# Tuning a minibinder against a Sphingomonas HPt domain-containing protein

The surface our binder covers, on an HPt domain-containing protein from Sphingomonas, is mostly helical: a strip of leucine, methionine and isoleucine bordered by charged and polar side chains. Every structure and binding outcome here is a computational prediction, with no assay behind it.

Target: MPTFQPNAGAVVAADTQKTIAALDGALLDSMRMCMSFIEATQGSDLPAARSQKVLHSLSTGIASVVAGRSQVVSAIRHLNAIKQGSNIAPMNFGCPEGWEQMALDAGQPAPRADRPMPA

Starting binder, 75 residues: SSDSEEERRQIRESFRAADQIAADYERTGDAEGALREIRRLMDRVRRRGGRRAAQILEILALFERFFEAQAEAQR

Predicted complex (target, then binder):
């Protein structure tokens, strides 16, 4: 049975949550950037072909971030499987993939977490 | 090259609605609700049509794909 330090598991979980939140924020802001760009072209002399090239590049970049997020989610699923076979299996670290149900089930906002120092 | 007043209004209204859906999602975490709302907005844009409808729908489809992924993850 793999043996992990419990505080190391908490640090990994916190960094995982932060990573997914950052990716989701970046995706939403990138879509907002697409909207801001189109609004900025109104009343301009920019040819439609040029604006569509920009939008296509932005859309492609967003799709790449979505694919990257999917790979991070896959890694989290592997981490959870490793956790379940270890000494820290009963611990709850609040991992973000499909895990918001603890906060939703309790009806309480998650407490603001400071990153714990590894021992 | 110049958009009519009606075309400018359609873009503004559609993007304000999309931004509101995203803001509500950021506050609530309700991906299924956001997915329903973005799809309703897309349907309204399709029915209304117009010269800019294709551009609006292209951007709204990015929101739809994002909310689809979030909703699947929440199941």
């Amino acid at each position: 049975m793999p043996t992990f330090q419990p505080n190391a598991g908490a640090v990994v979980a916190a960094d995982t949550q932060k990573t997914i939140a950052a990716l989701d924020g970046a995706l939403l802001d990138s879509m907002r950037m697409c909207m801001s760009f189109i609004e900025a072209t109104q009343g301009s002399d920019l040819p439609a072909a040029r604006s569509q090239k920009v939008l296509h590049s932005l859309s492609t970049g967003i799709a790449s971030v979505v694919a990257g997020r999917s790979q991070v989610v896959s890694a989290i699923r592997h981490l959870n499987a490793i956790k379940q076979g270890s000494n820290i299996a009963p611990m709850n670290f609040g991992c973000p993939e499909g895990w918001e149900q603890m906060a939703l089930d309790a009806g309480q906002p998650a407490p603001r977490a400071d990153r714990p120092m590894p021992a | 090259s110049s958009d009519s007043e009606e075309e400018r209004r359609q873009i503004r209204e559609s993007f304000r609605a999309a931004d509101q859906i995203a803001a509500d999602y950021e506050r609530t975490g309700d991906a299924e609700g956001a997915l329903r709302e973005i799809r309703r907005l897309m349907d309204r844009v399709r029915r209304r049509g117009g010269r800019r409808a294709a551009q609006i729908l292209e951007i709204l489809a990015l929101f739809e794909r994002f909310f689809e992924a979030q909703a699947e993850a929440q199941r």

The binder meets this surface with its first and third helices. Its F15, I59, L62, F63 and F66 cover the hydrophobic strip from target L27 to I38, while its D19 and E26 form salt bridges with target R32. Each mutant is built from, and compared with, the best binder so far, called the current lead.

## R8Y and I11M

In the binder's first helix, R8 rests against target Q42, and I11 against target I38 and Q42. By the model's reckoning, the mutant binds about as well as the current lead, which stays.

Y8 keeps target Q42, and M11 touches target I38 and E39. This region seems to accept other large side chains.

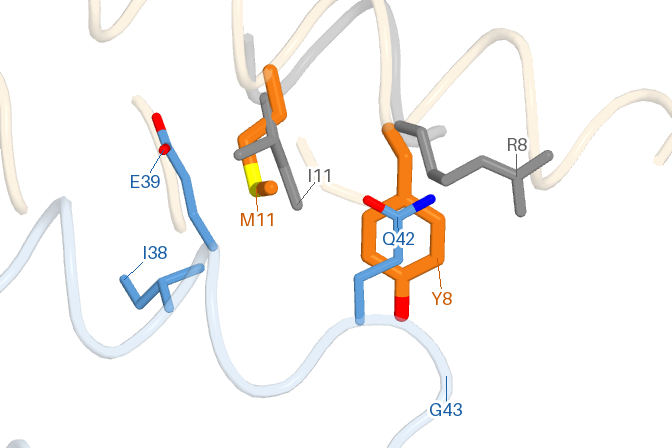
R8Y and I11M near target I38, E39 and Q42, with old side chains gray, new ones orange and target residues blue. Throughout, dashed lines are the polar contacts of just the one model drawn; the text follows the consensus of the predictions, so the two can differ.

## I59L and F63H

In the third helix, I59 contacts target C34, M35 and I38, and F63 covers target L28, M31 and M35. The mutant is predicted to underperform the current lead and is dropped.

L59 trades target C34 for M31, while H63 retains only target M31. The smaller, more polar histidine probably suits this greasy patch poorly, though either substitution could be responsible.

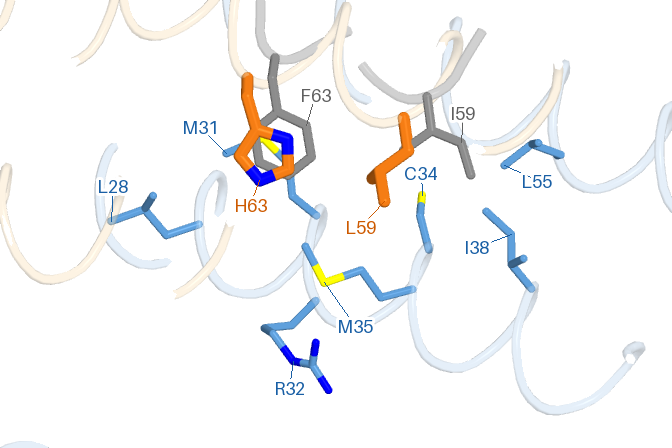
I59L and F63H with target L28, M31, C34, M35 and I38.

## D3Y

D3, in the binder's opening loop, lies against target Q42. Relative to the current lead, D3Y leaves the modelled association about the same and is not kept.

Y3 only grazes target G43, so the added ring apparently finds little surface to bury.

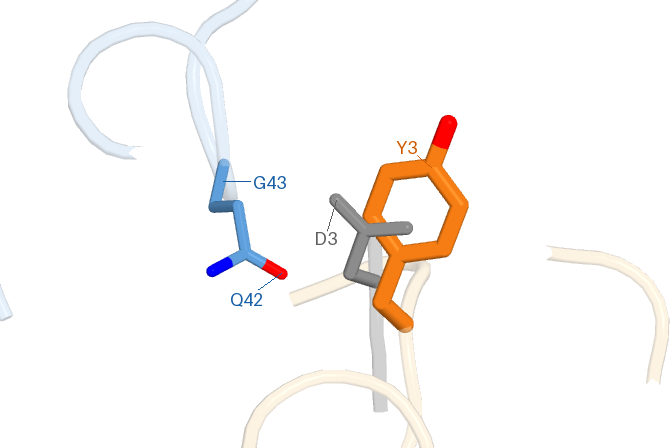
D3Y beside target Q42 and G43.

## A18W and A22S

Both alanines sit in the first helix, A18 just reaching target M35 and A22 brushing target L28 and R32. With these substitutions, engagement is expected to be severely impaired, and the current lead stays.

The mutant cannot be placed reliably on the target, so contacts offer no explanation. Tryptophan may simply be too large for the space.

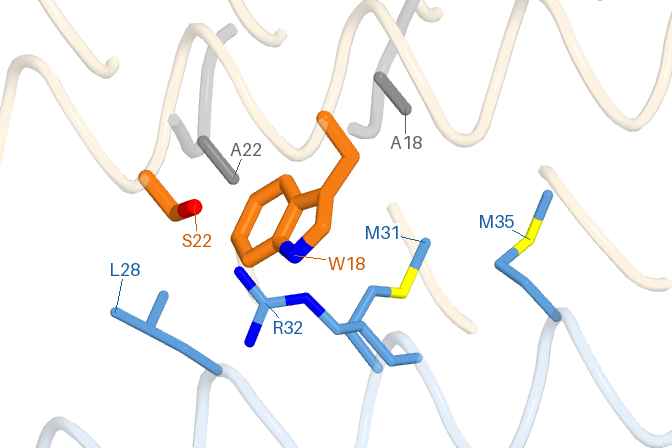
A18W and A22S with target L28, M31, R32 and M35.

## E58S

E58, in the third helix, lightly touches target Q52 and S59. The mutant is predicted to bind better and becomes the current lead.

The binder shifts, S58 makes no lasting contact, and binder L62 leaves target I62. These contacts do not explain the gain.

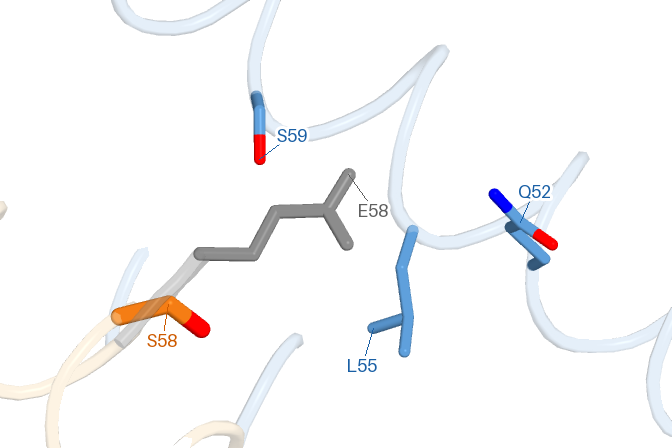
E58S facing target Q52, L55 and S59.

## A22D and A73Y

A22 in the first helix skims target L28 and R32, and A73 in the third skims target L104. With both replaced, computed binding is greatly reduced, so neither substitution is kept.

No reliable binding arrangement emerges. A charge beside target L28 or added bulk at binder position 73 could be costly, but their effects cannot be separated.

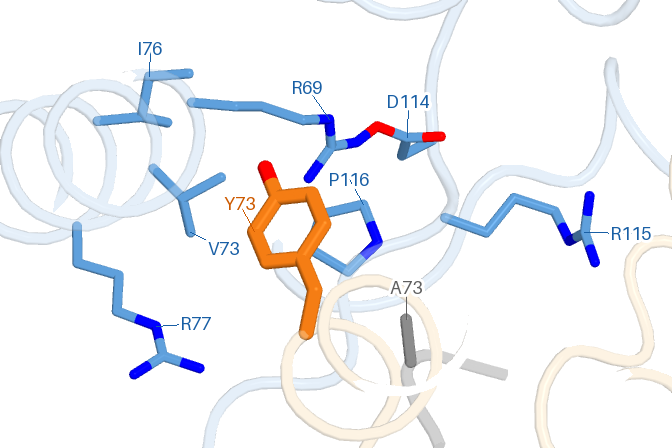
A73Y with target R69, V73, I76 and R77.

## E7T

E7, early in the first helix, makes only glancing contact with target Q42. The model rates the mutant level with the current lead, which remains.

T7 touches target Q42 just as lightly, and binder I11 loses target I38. Position 7 appears peripheral.

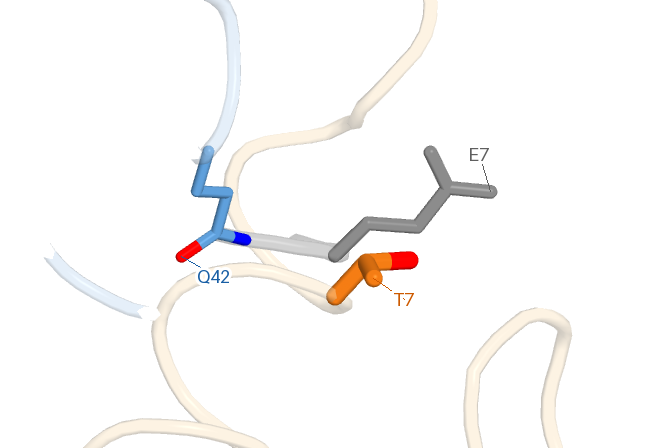
E7T next to target Q42.

## F15W and A22G

In the first helix, F15 lies across target M35, I38 and E39, while A22 sits at the edge of target L28 and R32. In the prediction, the mutant falls far short of the current lead and is discarded.

The binder moves, and W15 exchanges target I38 for S36. The larger ring may fit poorly, and glycine, though its contacts resemble alanine's, may loosen the helix.

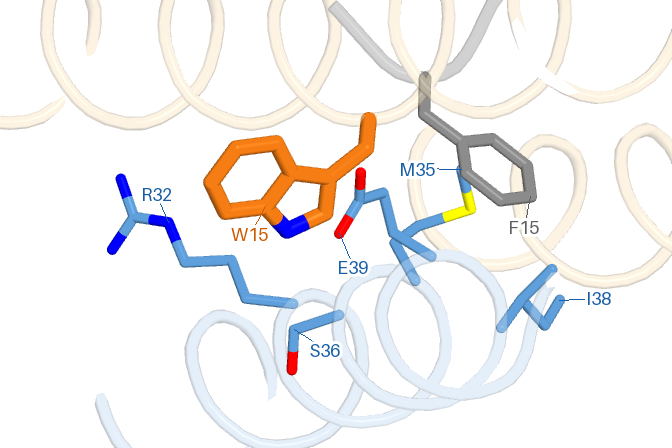
F15W among target M35, S36, I38 and E39.

## A23Q and Q70N

A23 in the first helix grazes target R32, and Q70 in the third now only brushes target D24 and R69. The pair strengthens the modelled association, and both join E58S in the current lead.

In a shifted pose, N70 hydrogen-bonds to target R69, while Q23 remains marginal. Binder L62 gains target S59 and I62, and A73 gains target V73, although F63 loses target L28. The shorter amide may let the third helix settle closer, but neither substitution is tested alone.

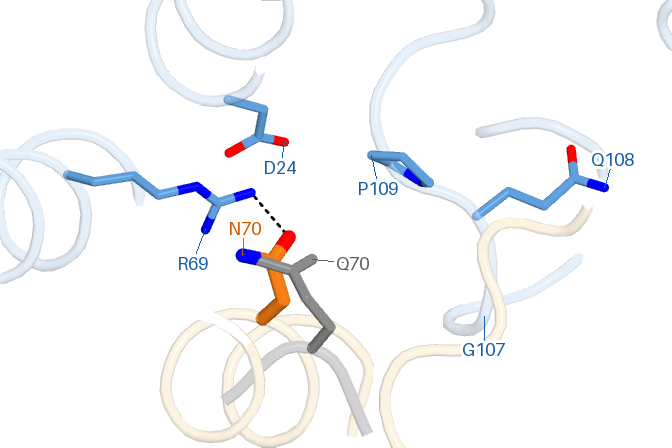
Q70N with target D24 and R69.

## F15M

Here only F15 changes, the first-helix ring spanning target M35, I38 and E39. If the binder takes on methionine, its engagement is expected to be badly impaired, so F15 stays.

M15 keeps target M35 and E39 but misses target I38, as W15 did. Being hydrophobic seems insufficient here: the size and flat shape of phenylalanine probably matter.

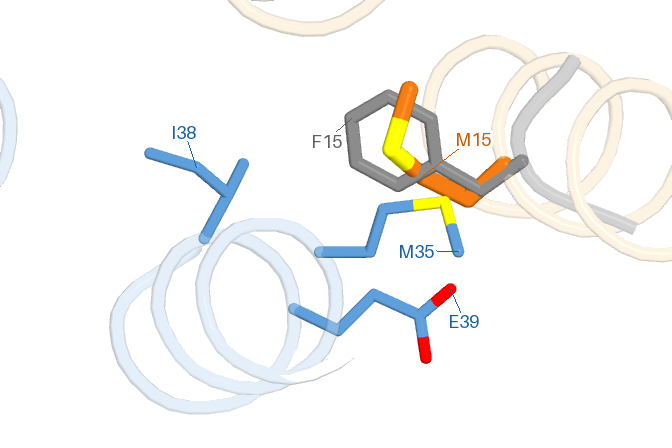
F15M against target M35, I38 and E39.

## D3N and R8Y

In the current lead, loop residue D3 hydrogen-bonds to target Q42, which R8 also touches from the first helix. The mutant is predicted to bind about equally and is set aside.

N3 has no persistent contact, while Y8 keeps target Q42 and hydrogen-bonds to the backbone of target G43. The changes may offset each other, or both may matter little.

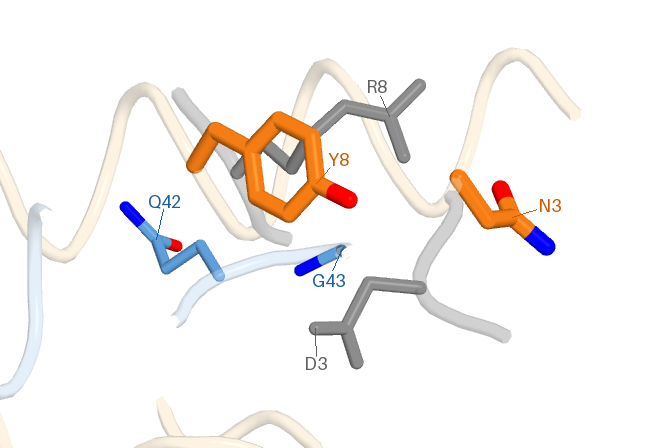
D3N and R8Y around target Q42 and G43.

## D3K and L62Q

D3 bonds to target Q42 from the loop, and L62 in the third helix nestles against target M31, S59 and I62. With both substitutions applied, predicted binding is reduced, and the current lead stands.

K3 disengages, and Q62 keeps target M31 and I62 but loses S59. Since position 3 tolerates other replacements, a polar amide in a hydrophobic site is the likelier cause, though lysine's charge could contribute.

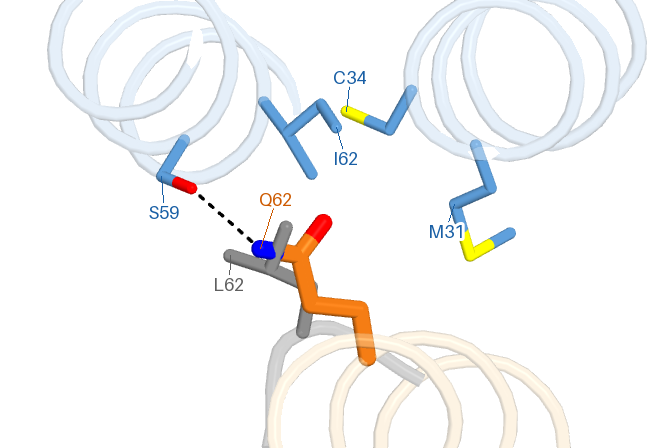
L62Q with target M31, C34, S59 and I62.

## I11L and D30E

I11 in the first helix touches target I38, while loop residue D30 has no regular partner. As modelled, the mutant is as good a binder as the current lead, which is retained.

L11 still meets target I38, as suits a conservative swap. E30 comes near the like-charged target E100, with no evident net penalty.

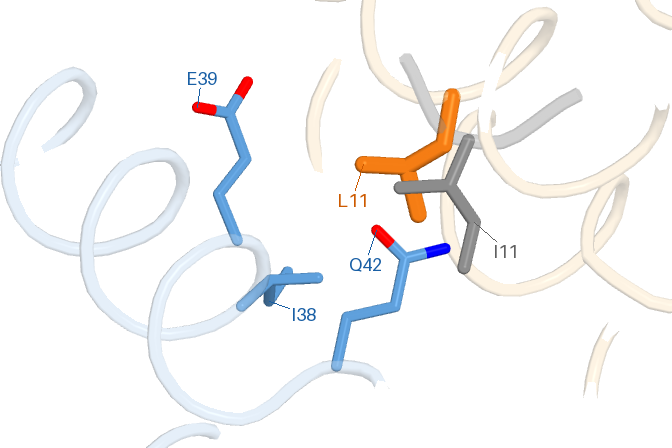
I11L near target I38, E39 and Q42.

## A18Y and F66Y

A18 in the first helix just reaches target M35, and F66 in the third covers target D24, L27, L28 and M31. The mutant is computed to underperform the current lead by a wide margin and is dropped.

Y18 contacts target L28, M31 and R32, bonding to the L28 backbone. Y66 hydrogen-bonds to target D24 but leaves target L28 and M31. The binder shifts, and its F15 loses target I38 and E39. The new hydrogen bonds apparently cannot repay the disturbed hydrophobic fit.

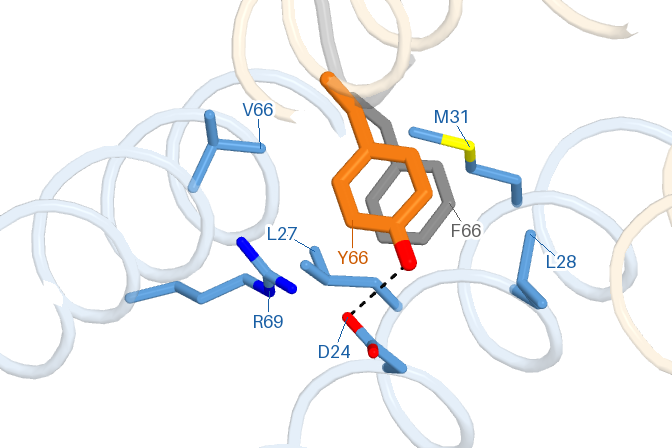
F66Y with target D24, L27, L28, M31 and R69.

## Y25F and S58E

Y25 in the first helix brushes target D24 and L28. S58 in the third has no lasting contact, and its substitution restores the original glutamate. Together they strengthen the predicted association, and the mutant becomes the current lead.

F25 makes no consistent contact, but the pose shifts and E58 hydrogen-bonds to target Q52 and S59 while leaning on target L55. Binder R52 bonds to target T41, and Q55 to target S51 and Q52. Removing this glutamate helped earlier, so its value probably depends on context: F25, Q23 or N70 may favor a pose in which it reaches its partners.

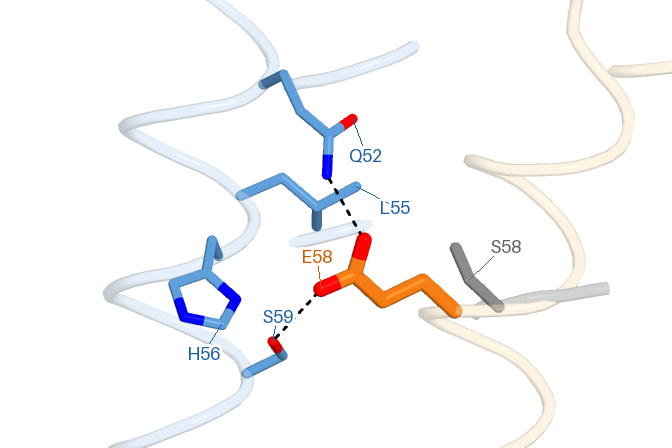
S58E facing target Q52, L55, H56 and S59.

## R52F and Q55E

In the third helix, R52 hydrogen-bonds to target T41, and Q55 bonds to target S51 and Q52 while touching target L55. With these substitutions, engagement is expected to be preserved, and the current lead is unchanged.

The binder repositions, with F52 on target Q42. E55 contacts target I38 and L55 and bonds to target Q52, which loses its bond to binder E58. New packing may compensate for lost hydrogen bonds.

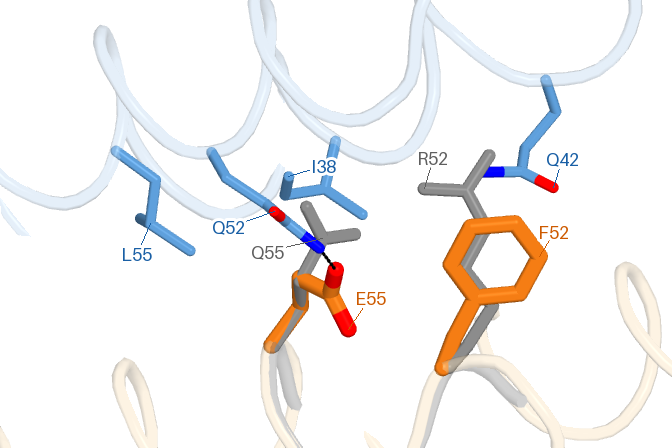
R52F and Q55E with target I38, Q42, Q52 and L55, the old binder overlaid on the new pose.

## Q23K and D30K

Q23 in the first helix skims target R32, and loop residue D30 has no stable contact. The mutant is predicted to bind about equally and is not adopted.

Neither lysine engages more than its predecessor, suggesting that charge matters little at these positions.

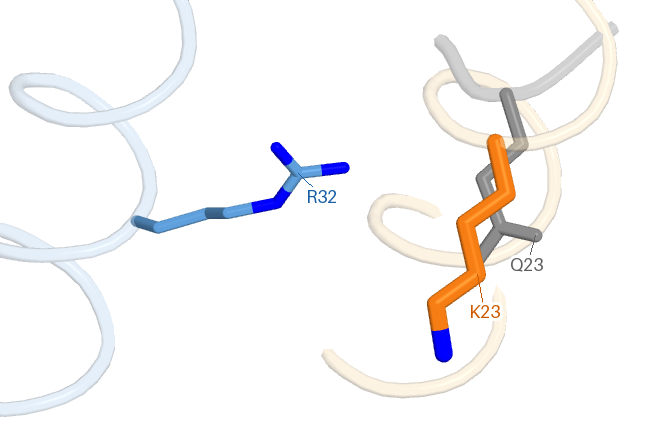
Q23K beside target R32.

## F63I and F66L

In the third helix, F63 lies on target M31 and M35, and F66 on target D24, L27, L28 and M31. With both rings replaced, computed binding is sharply reduced, and the current lead holds.

I63 loses target M35, and L66 trades target M31 for R69. The binder shifts, and its Q55 and E58 lose bonds to target S51 and Q52, respectively. The smaller side chains probably underfill the strip, unsettling the rest of the helix.

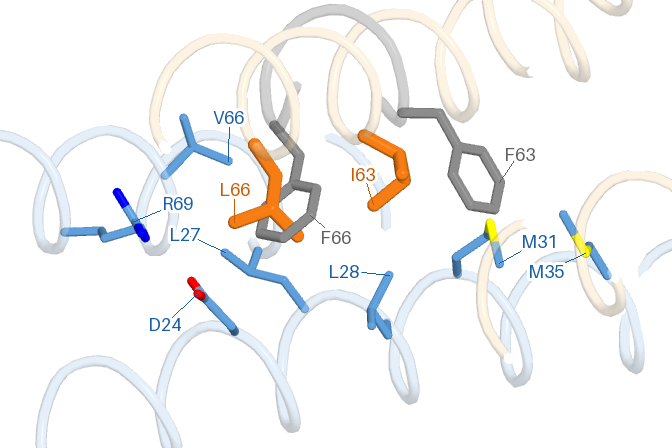
F63I and F66L with target D24, L27, L28, M31, M35 and R69.

## The final design

The best design is the mutant made with Y25F and S58E. Because position 58 returns to glutamate, it differs from the start only by A23Q, Y25F and Q70N. It is predicted to bind far better than the start, with a confidently modelled interface.

Final binder: SSDSEEERRQIRESFRAADQIAQDFERTGDAEGALREIRRLMDRVRRRGGRRAAQILEILALFERFFEANAEAQR

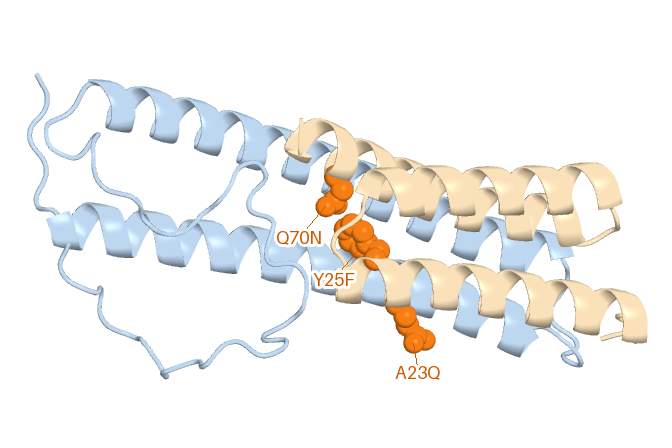
The whole final complex, with the target pale blue, the binder pale orange and side chains that differ from the start as orange spheres.

## What this target wants

The predictions favor a closely fitted hydrophobic center. The clearest case is phenylalanine at binder position 15, over target M35, I38 and E39. F63 and F66, with aliphatic I59 and L62, cover the rest of the strip and target I62, although their evidence comes from paired substitutions.

Around that center, the favored design offers polar partners: acidic D19 and E26 for target R32, the short amide N70 for target R69, and R52, Q55 and E58 for target T41, S51, Q52 and S59. These hydrogen bonds depend on the pose, and positions 52 and 55 accept an alternative pair. Binder positions 3, 7, 8, 11, 23 and 30 look tolerant.

The predictions also favor keeping alanine at binder positions 18 and 22, since every mutant changing either fares far worse, though always with a second substitution. They argue against adding bulk at 18, putting polar groups at 62, 63 or 66, and replacing the interface phenylalanines, even with other hydrophobic residues.